Q: The target is a PaaI family thioesterase from Thermoproteus: MAWESPRQLLSVINKRISESGILSFIGYQVVDLDIGYAEAVFHHDKRLERSGGIIHGGVIVTALDTTMGLAAMAATRGENNVTLELKVNFLEPLDGGLYKVKAKVLRKGLHTVVVDGELLKGQNVLAAKALGTYFIVRT

The starting binder is an antibody Fv: VH: QVQLVQSGAEVKKPGASVKVSCKASGYTFKDADIHWVRQAPGQGLEWMGRIEVHDGDTKYAPRLQDRVTMTRDTSTSTVYMELSSLRSEDTAVYYCAREYKATIDYWGQGTTVTVSS VL: DVVMTQSPLSLPVTLGQPASISCKSSQSLVKGKPPSFFNWFQQRPGQSPRRLIYWIYSRASGVPDRFSGSGSGTDFTLKISRVEAEDVGVYYCMQNNPDTGTFGQGTRLEIK

This is the structural model for those sequences.
């Protein structure tokens, strides 16, 4: 399989995402993959809001966690992983438009992967920042 | 810098075939896909199909799928589009275009194909 | 099949005035199976098309900030805040997904 060149897997991964309940509901799409990197987008949708007309924090966490897990998977040639720890700081409300999620691997260890995540709005305004640890699930 | 350089203009008779080449440079050829798009005189853009360069997998517009074939040669970083059973309405400028990071970002210069009796 | 419908098809504009081009898809691009990406292209007279706006909102390199994109779901808009002579040409919206691509009909922008 082409995990040496993860970008070649975009269509396969987006097809799997379109079959997911929560990711399909969010409208989450992957736009880039590379070794230790993932980038995704989703659009503002009224169904994703909390009261007050901004995107629910749980949606932001879901998008960040998914993108960061994909970056970890790309760094480990497609090995499955589960989230051990994820911290998210919410910096700006998401009140319309397109949202970009970027994740990059900071450190790949024997059993864990440490990943940096960012969510951007508008013209690259940082709206959320995340740090996570992903446990490699070997079968 | 990314470049897509296409083969030269062609004049063909109805019933013939045409094969247009698109040579890519300035990037890792297998990292991006190539679309073919045509434009009849005075008309809009018509999507013809896409080839995934890394494995050669193709998707074609349903209207054209029985006449179009797209291939690639990774040793020369070249994509080909062949259109068979040509008709006068196939007269158009044919473009190749690169898809990278889920967006079409660079276009070839175009190849004029004229089908006349 | 996803159909992309542009309006207007012809857009005469006074130099220095704003312009707005609409594109509507026959179905939601982000809820599709598979979902689609949305982009705008500009084709100046006698030239190949060029990427103008990608992922609905993002300006391509070298595109002036007077161009902006917006929209969601099925309704998308390209705006030019102050039209300049170099903006003359045809503007196309496009959706694509792993299975297909579709262009709008094009909007011809002219200086009146």
């Amino acid at each position: 399989m082409a995990w040496e060149s993860p970008r070649q897997l975009l269509s396969v991964i987006n097809k799997r995402i379109s079959e997911s309940g929560i990711l399909s509901f969010i409208g989450y799409q992957v736009v880039d993959l590379d070794i230790g990197y993932a980038e995704a987008v989703f659009h503002h949708d009224k169904r994703l809001e909390r009261s007050g007309g901004i995107i629910h924090g749980g949606v932001i966490v879901t998008a960040l966690d998914t993108t960061m897990g994909l970056a970890a998977m790309a760094a480990t040639r497609g090995e499955n992983n589960v989230t051990l720890e994820l911290k998210v700081n919410f910096l700006e409300p998401l009140d319309g438009g397109l949202y970009k999620v970027k994740a990059k691997v900071l450190r790949k260890g024997l059993h864990t992967v440490v990943v940096d995540g960012e969510l951007l709005k508008g013209q690259n305004v940082l709206a959320a920042k995340a740090l996570g640890t992903y446990f490699i699930v070997r079968t | 810098q990314v470049q897509l350089v296409q083969s030269g203009a062609e004049v063909k008779k109805p019933g013939a075939s045409v094969k247009v080449s698109c040579k890519a440079s300035g990037y890792t050829f297998k990292d991006a896909d190539i679309h073919w798009v045509r434009q009849a005189p005075g008309q809009g853009l018509e999507w013809m199909g896409r080839i995934e360069v890394h494995d050669g997998d193709t998707k074609y517009a349903p209207r054209l799928q029985d006449r179009v074939t797209m291939t690639r040669d990774t040793s020369t970083s070249t994509v080909y589009m062949e259109l068979s059973s040509l008709r006068s309405e196939d007269t158009a400028v044919y473009y190749c275009a690169r898809e990278y990071k889920a967006t079409i970002d660079y276009w070839g210069q175009g190849t004029t194909v004229t089908v006349s009796s | 099949d996803v159909v992309m419908t542009q309006s207007p098809l012809s857009l005469p504009v006074t130099l220095g005035q704003p312009a707005s081009i609409s594109c509507k898809s026959s179905q939601s691009l982000v809820k599709g199976k598979p979902p689609s990406f949305f982009n705008w292209f500009q084709q100046r007279p006698g030239q190949s098309p060029r990427r103008l706006i990608y992922w609905i909102y993002s300006r391509a390199s070298g595109v002036p900030d007077r161009f902006s994109g917006s929209g969601s779901g099925t309704d998308f808009t390209l705006k030019i805040s102050r039209v300049e002579a170099e903006d003359v040409g045809v503007y196309y919206c496009m959706q694509n997904n792993p299975d297909t691509g579709t262009f709008g009909q094009g909007t011809r922008l002219e200086i009146k």

What is the site like?

A: It centres on strands bearing hydrophobic V31, V41 and L98, polar Q29 and H43, and charged D32, E39 and K100. Helices add R7, Q8, S11 and R47, and loop residues include G27, D45, G97, G122 and Q123. Target residues have no prefix, while binder residues take H: or L: for the heavy or light chain, each numbered sequentially. All structures and binding outcomes here are computer predictions, not measurements.

Q: The first step is H:K101P, in CDR-H3. What happens?

A: It is a predicted loss against the start. Neither design can be placed reliably on the target, so contacts offer no explanation. Proline removes a positive charge and restricts the backbone, and either could matter.

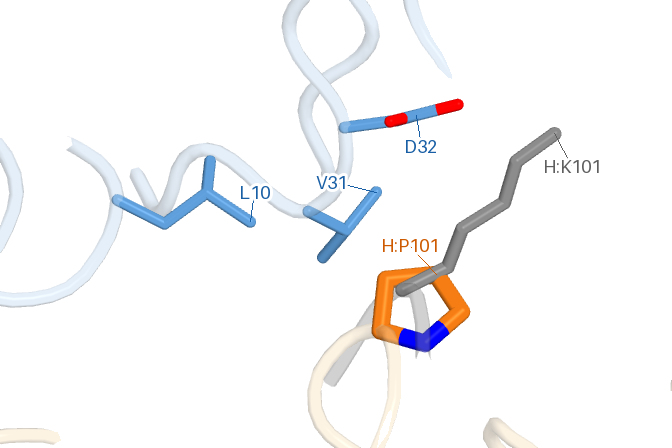
H:K101P with target L10, V31 and D32; close-ups show the old side chain in gray, the new one in orange and target residues in blue. Each close-up shows one of several predicted models, with close polar atoms joined by dashes; the description keeps to bonds found in a majority of the models.

Q: And leucine there, H:K101L?

A: Another predicted loss, again without a dependable binding geometry. Leucine leaves the backbone freer than proline does, so the missing lysine may be the common cause. The start remains the best design so far.

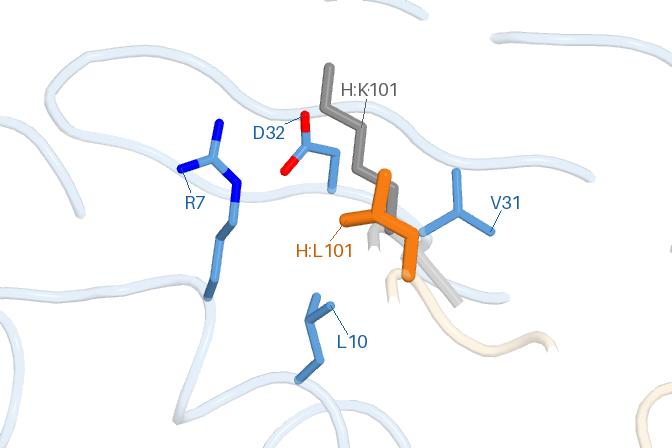
H:K101L with target R7, L10, V31 and D32.

Q: What about its neighbour, with H:Y100E?

A: That gives a predicted gain and is carried forward. The binder now settles into a defined position, where H:E100 just grazes R7. An acid plausibly suits the surroundings of an arginine better than a bulky ring does, though so faint a contact hardly explains the whole result.

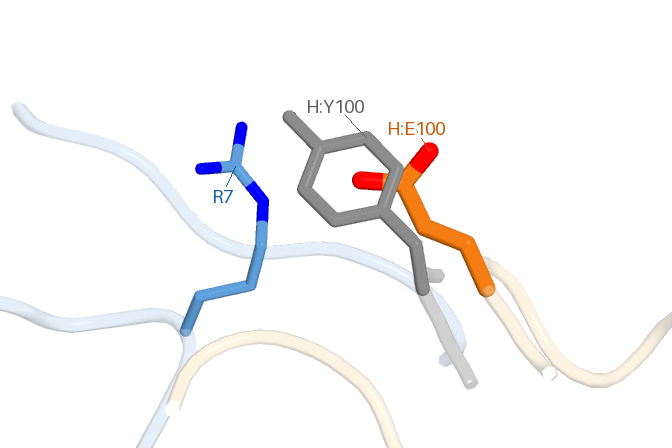
H:Y100E with target R7.

Q: How does L:S36G fare, in CDR-L1?

A: The predicted loss is large. L:S36 makes a backbone hydrogen bond to H43, and with glycine the binder's placement becomes uncertain. Glycine could make the same bond, so its extra flexibility may be unsettling the loop that presents it.

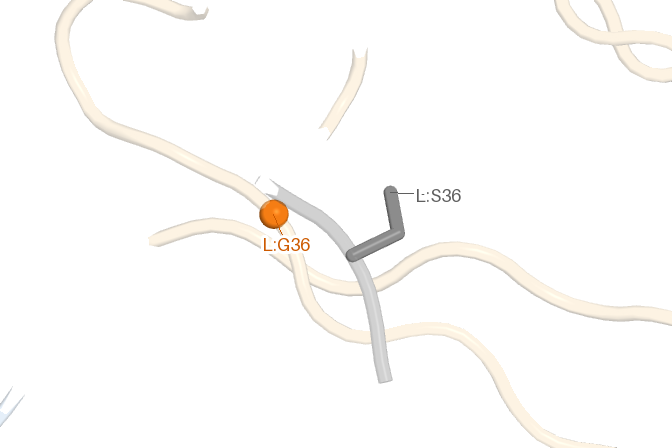
L:S36G, with no target residue near enough to draw.

Q: And L:F37Y, in the same loop?

A: It comes out as a predicted loss. L:F37 rests against Q29, V31 and V41, whereas the tyrosine variant has no reliable docking. The patch is largely nonpolar and may offer neither room nor a partner for the added hydroxyl.

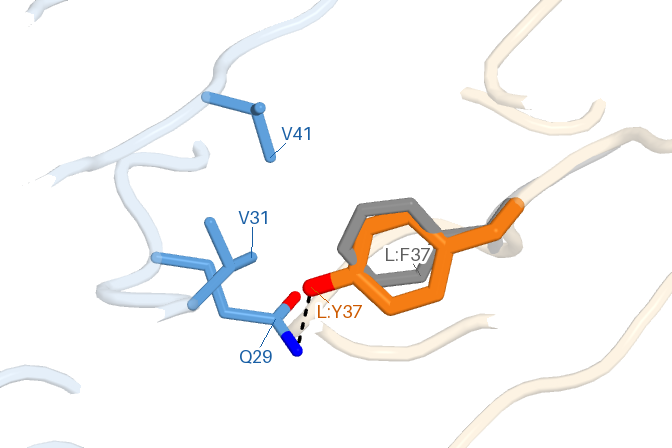
L:F37Y with target Q29, V31 and V41.

Q: Back in CDR-H3, what does H:K101S do?

A: It brings a large predicted loss. In the best design so far, H:K101 lies against D32 and forms salt bridges with D32 and E39. With short, neutral serine, no clear binding arrangement emerges. Proline, leucine and serine all lack the charge, which suggests that this acidic patch needs a long, positive side chain.

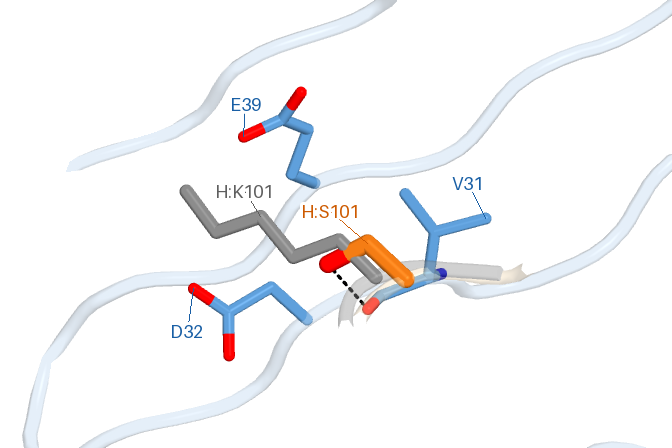
H:K101S with target V31, D32 and E39.

Q: What about L:Y57S, in CDR-L2?

A: Predicted binding is about unchanged, and tyrosine stays. L:Y57 contacts G97, L98, G122 and Q123, with a backbone hydrogen bond to Q123, while serine only brushes L98.

The binder also shifts. L:S36 gains a backbone hydrogen bond to Q29, L:P98 meets S11, and L:K31 nears the similarly charged R47. Meanwhile H:D31 loses its hydrogen bond to Q8, L:V30 leaves H43, and L:F37 leaves V41. These changes may roughly cancel.

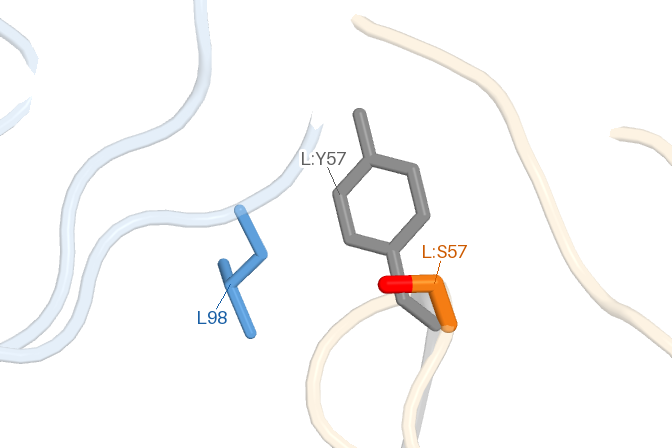
L:Y57S with target L98, the old binder overlaid on the new pose.

Q: What does tryptophan do in CDR-L1, as L:F37W?

A: A large predicted loss follows. Phenylalanine's fit against Q29, V31 and V41 gives way to a complex with no trustworthy geometry. Both tyrosine and tryptophan add bulk and a polar group, so the patch seems to prefer a smaller, wholly nonpolar ring.

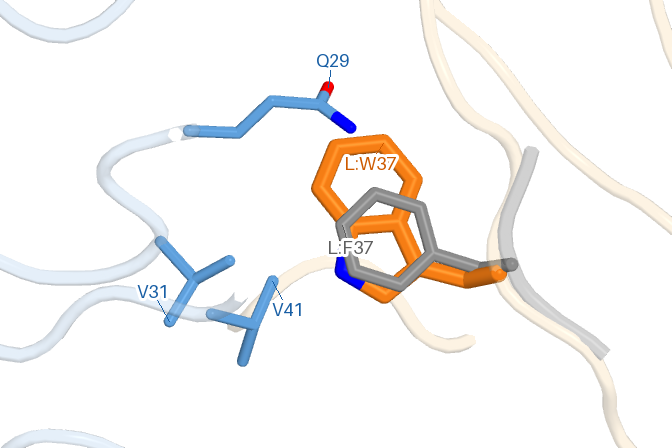
L:F37W with target Q29, V31 and V41, the variant overlaid on the earlier design's pose.

Q: The next step is H:H54L, in CDR-H2. How does it compare?

A: It is a predicted gain, and joins H:Y100E in the best design so far. Both histidine and leucine sit against Q8, and leucine may fit the nonpolar stretch of that side chain better. Elsewhere, L:Y57 picks up a hydrogen bond to the L98 backbone, so part of the benefit could be indirect.

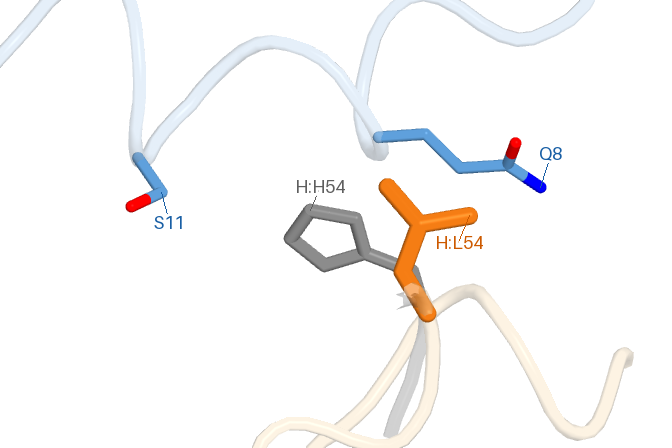
H:H54L with target Q8 and S11.

Q: And L:P35A, in CDR-L1?

A: The prediction is a loss, so proline stays. Alanine keeps the backbone hydrogen bond to Q29 but gives up proline's packing against G27 and H43, and L:V30 loses touch with D45. The ring probably supplies both contact surface and loop shape.

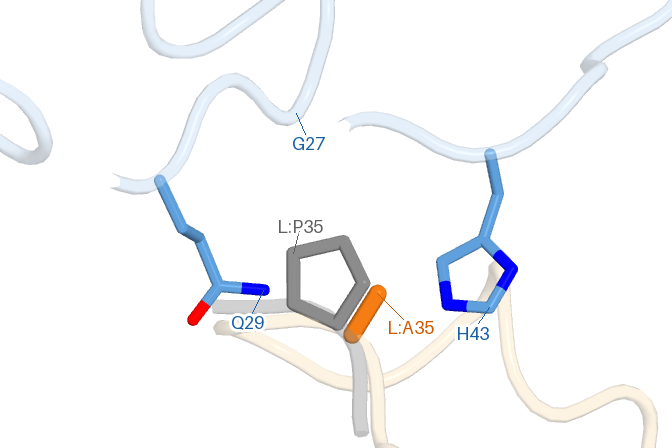
L:P35A with target G27, Q29 and H43.

Q: What comes of L:S58D, in CDR-L2?

A: A predicted gain, and the mutation is kept. Serine scarcely reaches K100 and Q123, whereas aspartate forms a salt bridge with K100. Next door, L:Y57 gains packing against Q123. Turning a marginal contact into a charge pair is the likely benefit.

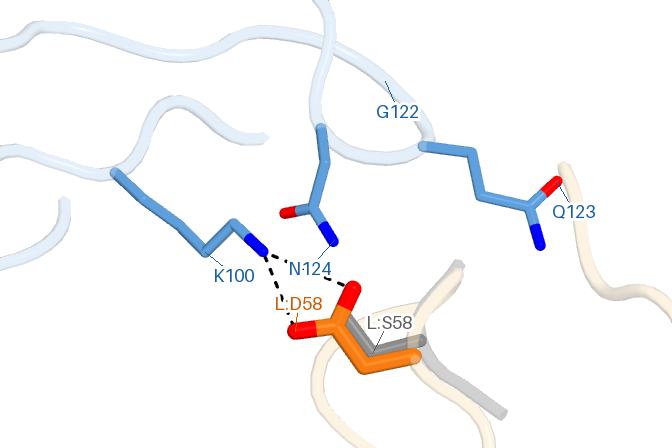
L:S58D with target K100, G122, Q123 and N124.

Q: And an aspartate beside it, L:Y57D?

A: This one is a predicted loss and is dropped. Tyrosine hydrogen-bonds to the L98 backbone and lies against L98, G122 and Q123. Aspartate keeps G122, forms a salt bridge with K100 and hydrogen-bonds to the Q123 backbone, but loses L98. Since serine is tolerated in an earlier design, losing the ring may not be the whole story. An acid adjacent to L:D58 could crowd negative charge around a lysine that already has a partner.

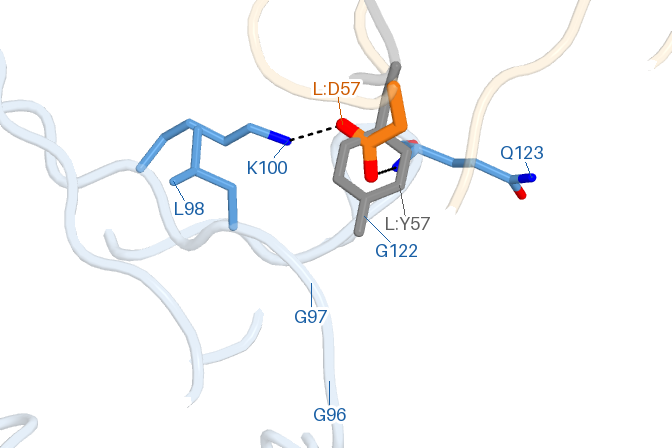
L:Y57D with target G96, G97, L98, K100, G122 and Q123.

Q: How about H:I104L, in CDR-H3?

A: The prediction hardly moves, and isoleucine is retained. Neither side chain touches the target consistently, so exchanging such similar residues would be expected to matter little.

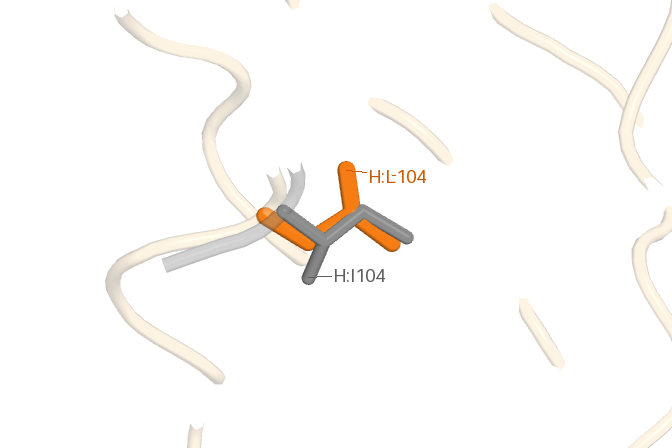
H:I104L, with no target residue near enough to draw.

Q: What does L:V30A do, in CDR-L1?

A: It yields a predicted gain and becomes part of the best design so far. Valine touches H43 and D45, while alanine keeps only H43. Neighbouring L:K31 now forms a salt bridge with D45, and framework residue L:S72 hydrogen-bonds to the G97 backbone. The smaller side chain may give the lysine access to D45. That apparently outweighs L:K31 approaching positive R47 and L:P34 losing contact with Q29.

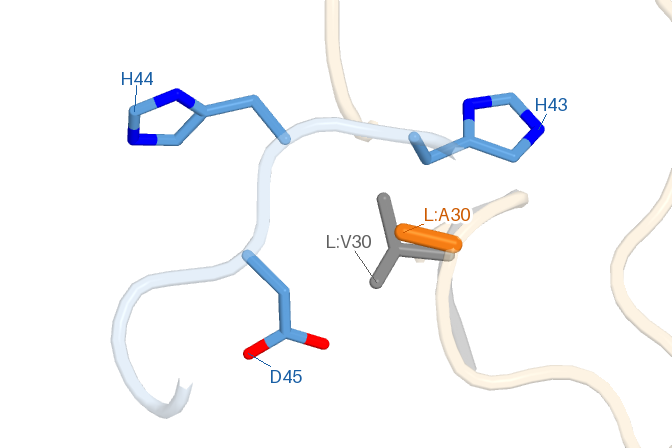
L:V30A with target H43, H44 and D45.

Q: And H:E52D, in CDR-H2?

A: Predicted binding stays about level, so glutamate remains. Either acid only skims S11, and shortening the side chain seems to cost or add little.

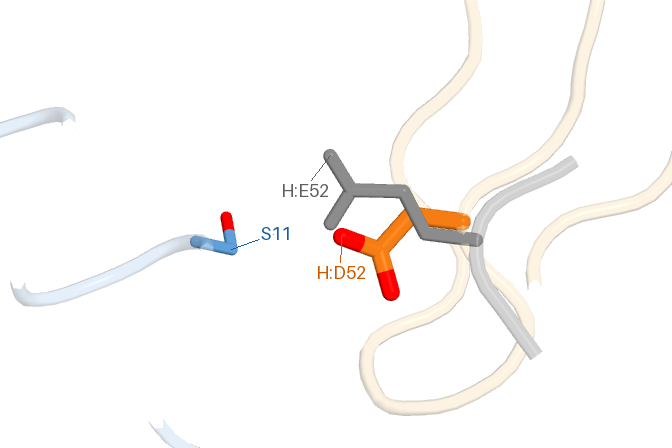
H:E52D with target S11.

Q: Which design ranks highest overall?

A: The one carrying H:Y100E/H:H54L/L:S58D/L:V30A. It shows a large predicted gain over the start, and its interface is modelled with confidence.

Its sequence is: VH: QVQLVQSGAEVKKPGASVKVSCKASGYTFKDADIHWVRQAPGQGLEWMGRIEVLDGDTKYAPRLQDRVTMTRDTSTSTVYMELSSLRSEDTAVYYCAREEKATIDYWGQGTTVTVSS VL: DVVMTQSPLSLPVTLGQPASISCKSSQSLAKGKPPSFFNWFQQRPGQSPRRLIYWIYDRASGVPDRFSGSGSGTDFTLKISRVEAEDVGVYYCMQNNPDTGTFGQGTRLEIK

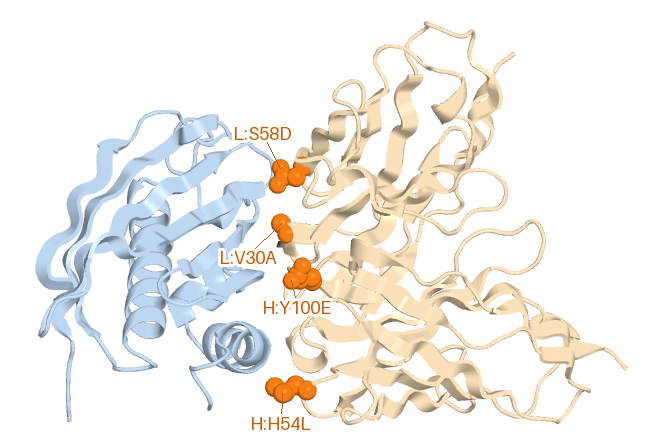
The whole final complex, with the target in pale blue, the binder in pale orange and side chains that differ from the start as orange spheres.

Q: What does this target want from a binder?

A: The predictions favor aromatic packing on the strands, supported by matched charges. L:F37 covers Q29, V31 and V41. L:W55 lies against V31, E39, L98 and K100, though no mutation tests it. Positive side chains suit H:K101, facing D32, and L:K31, facing D45, while an acid suits L:D58, facing K100. Glutamate is also preferred to tyrosine at H:E100.

In CDR-L1, they favor a small L:A30, with L:P35 and L:S36 presenting backbone hydrogen bonds to Q29 and H43. Near Q8, they favor leucine at H:L54, alongside a hydrogen bond from H:D31. L:Y57 contacts L98 and the loop around Q123, although serine there fares about as well in a shifted pose.

They disfavor removing the H:K101 charge, enlarging L:F37 or making it more polar, loosening CDR-L1 at L:P35 or L:S36, and replacing L:Y57 with an acid next to L:D58.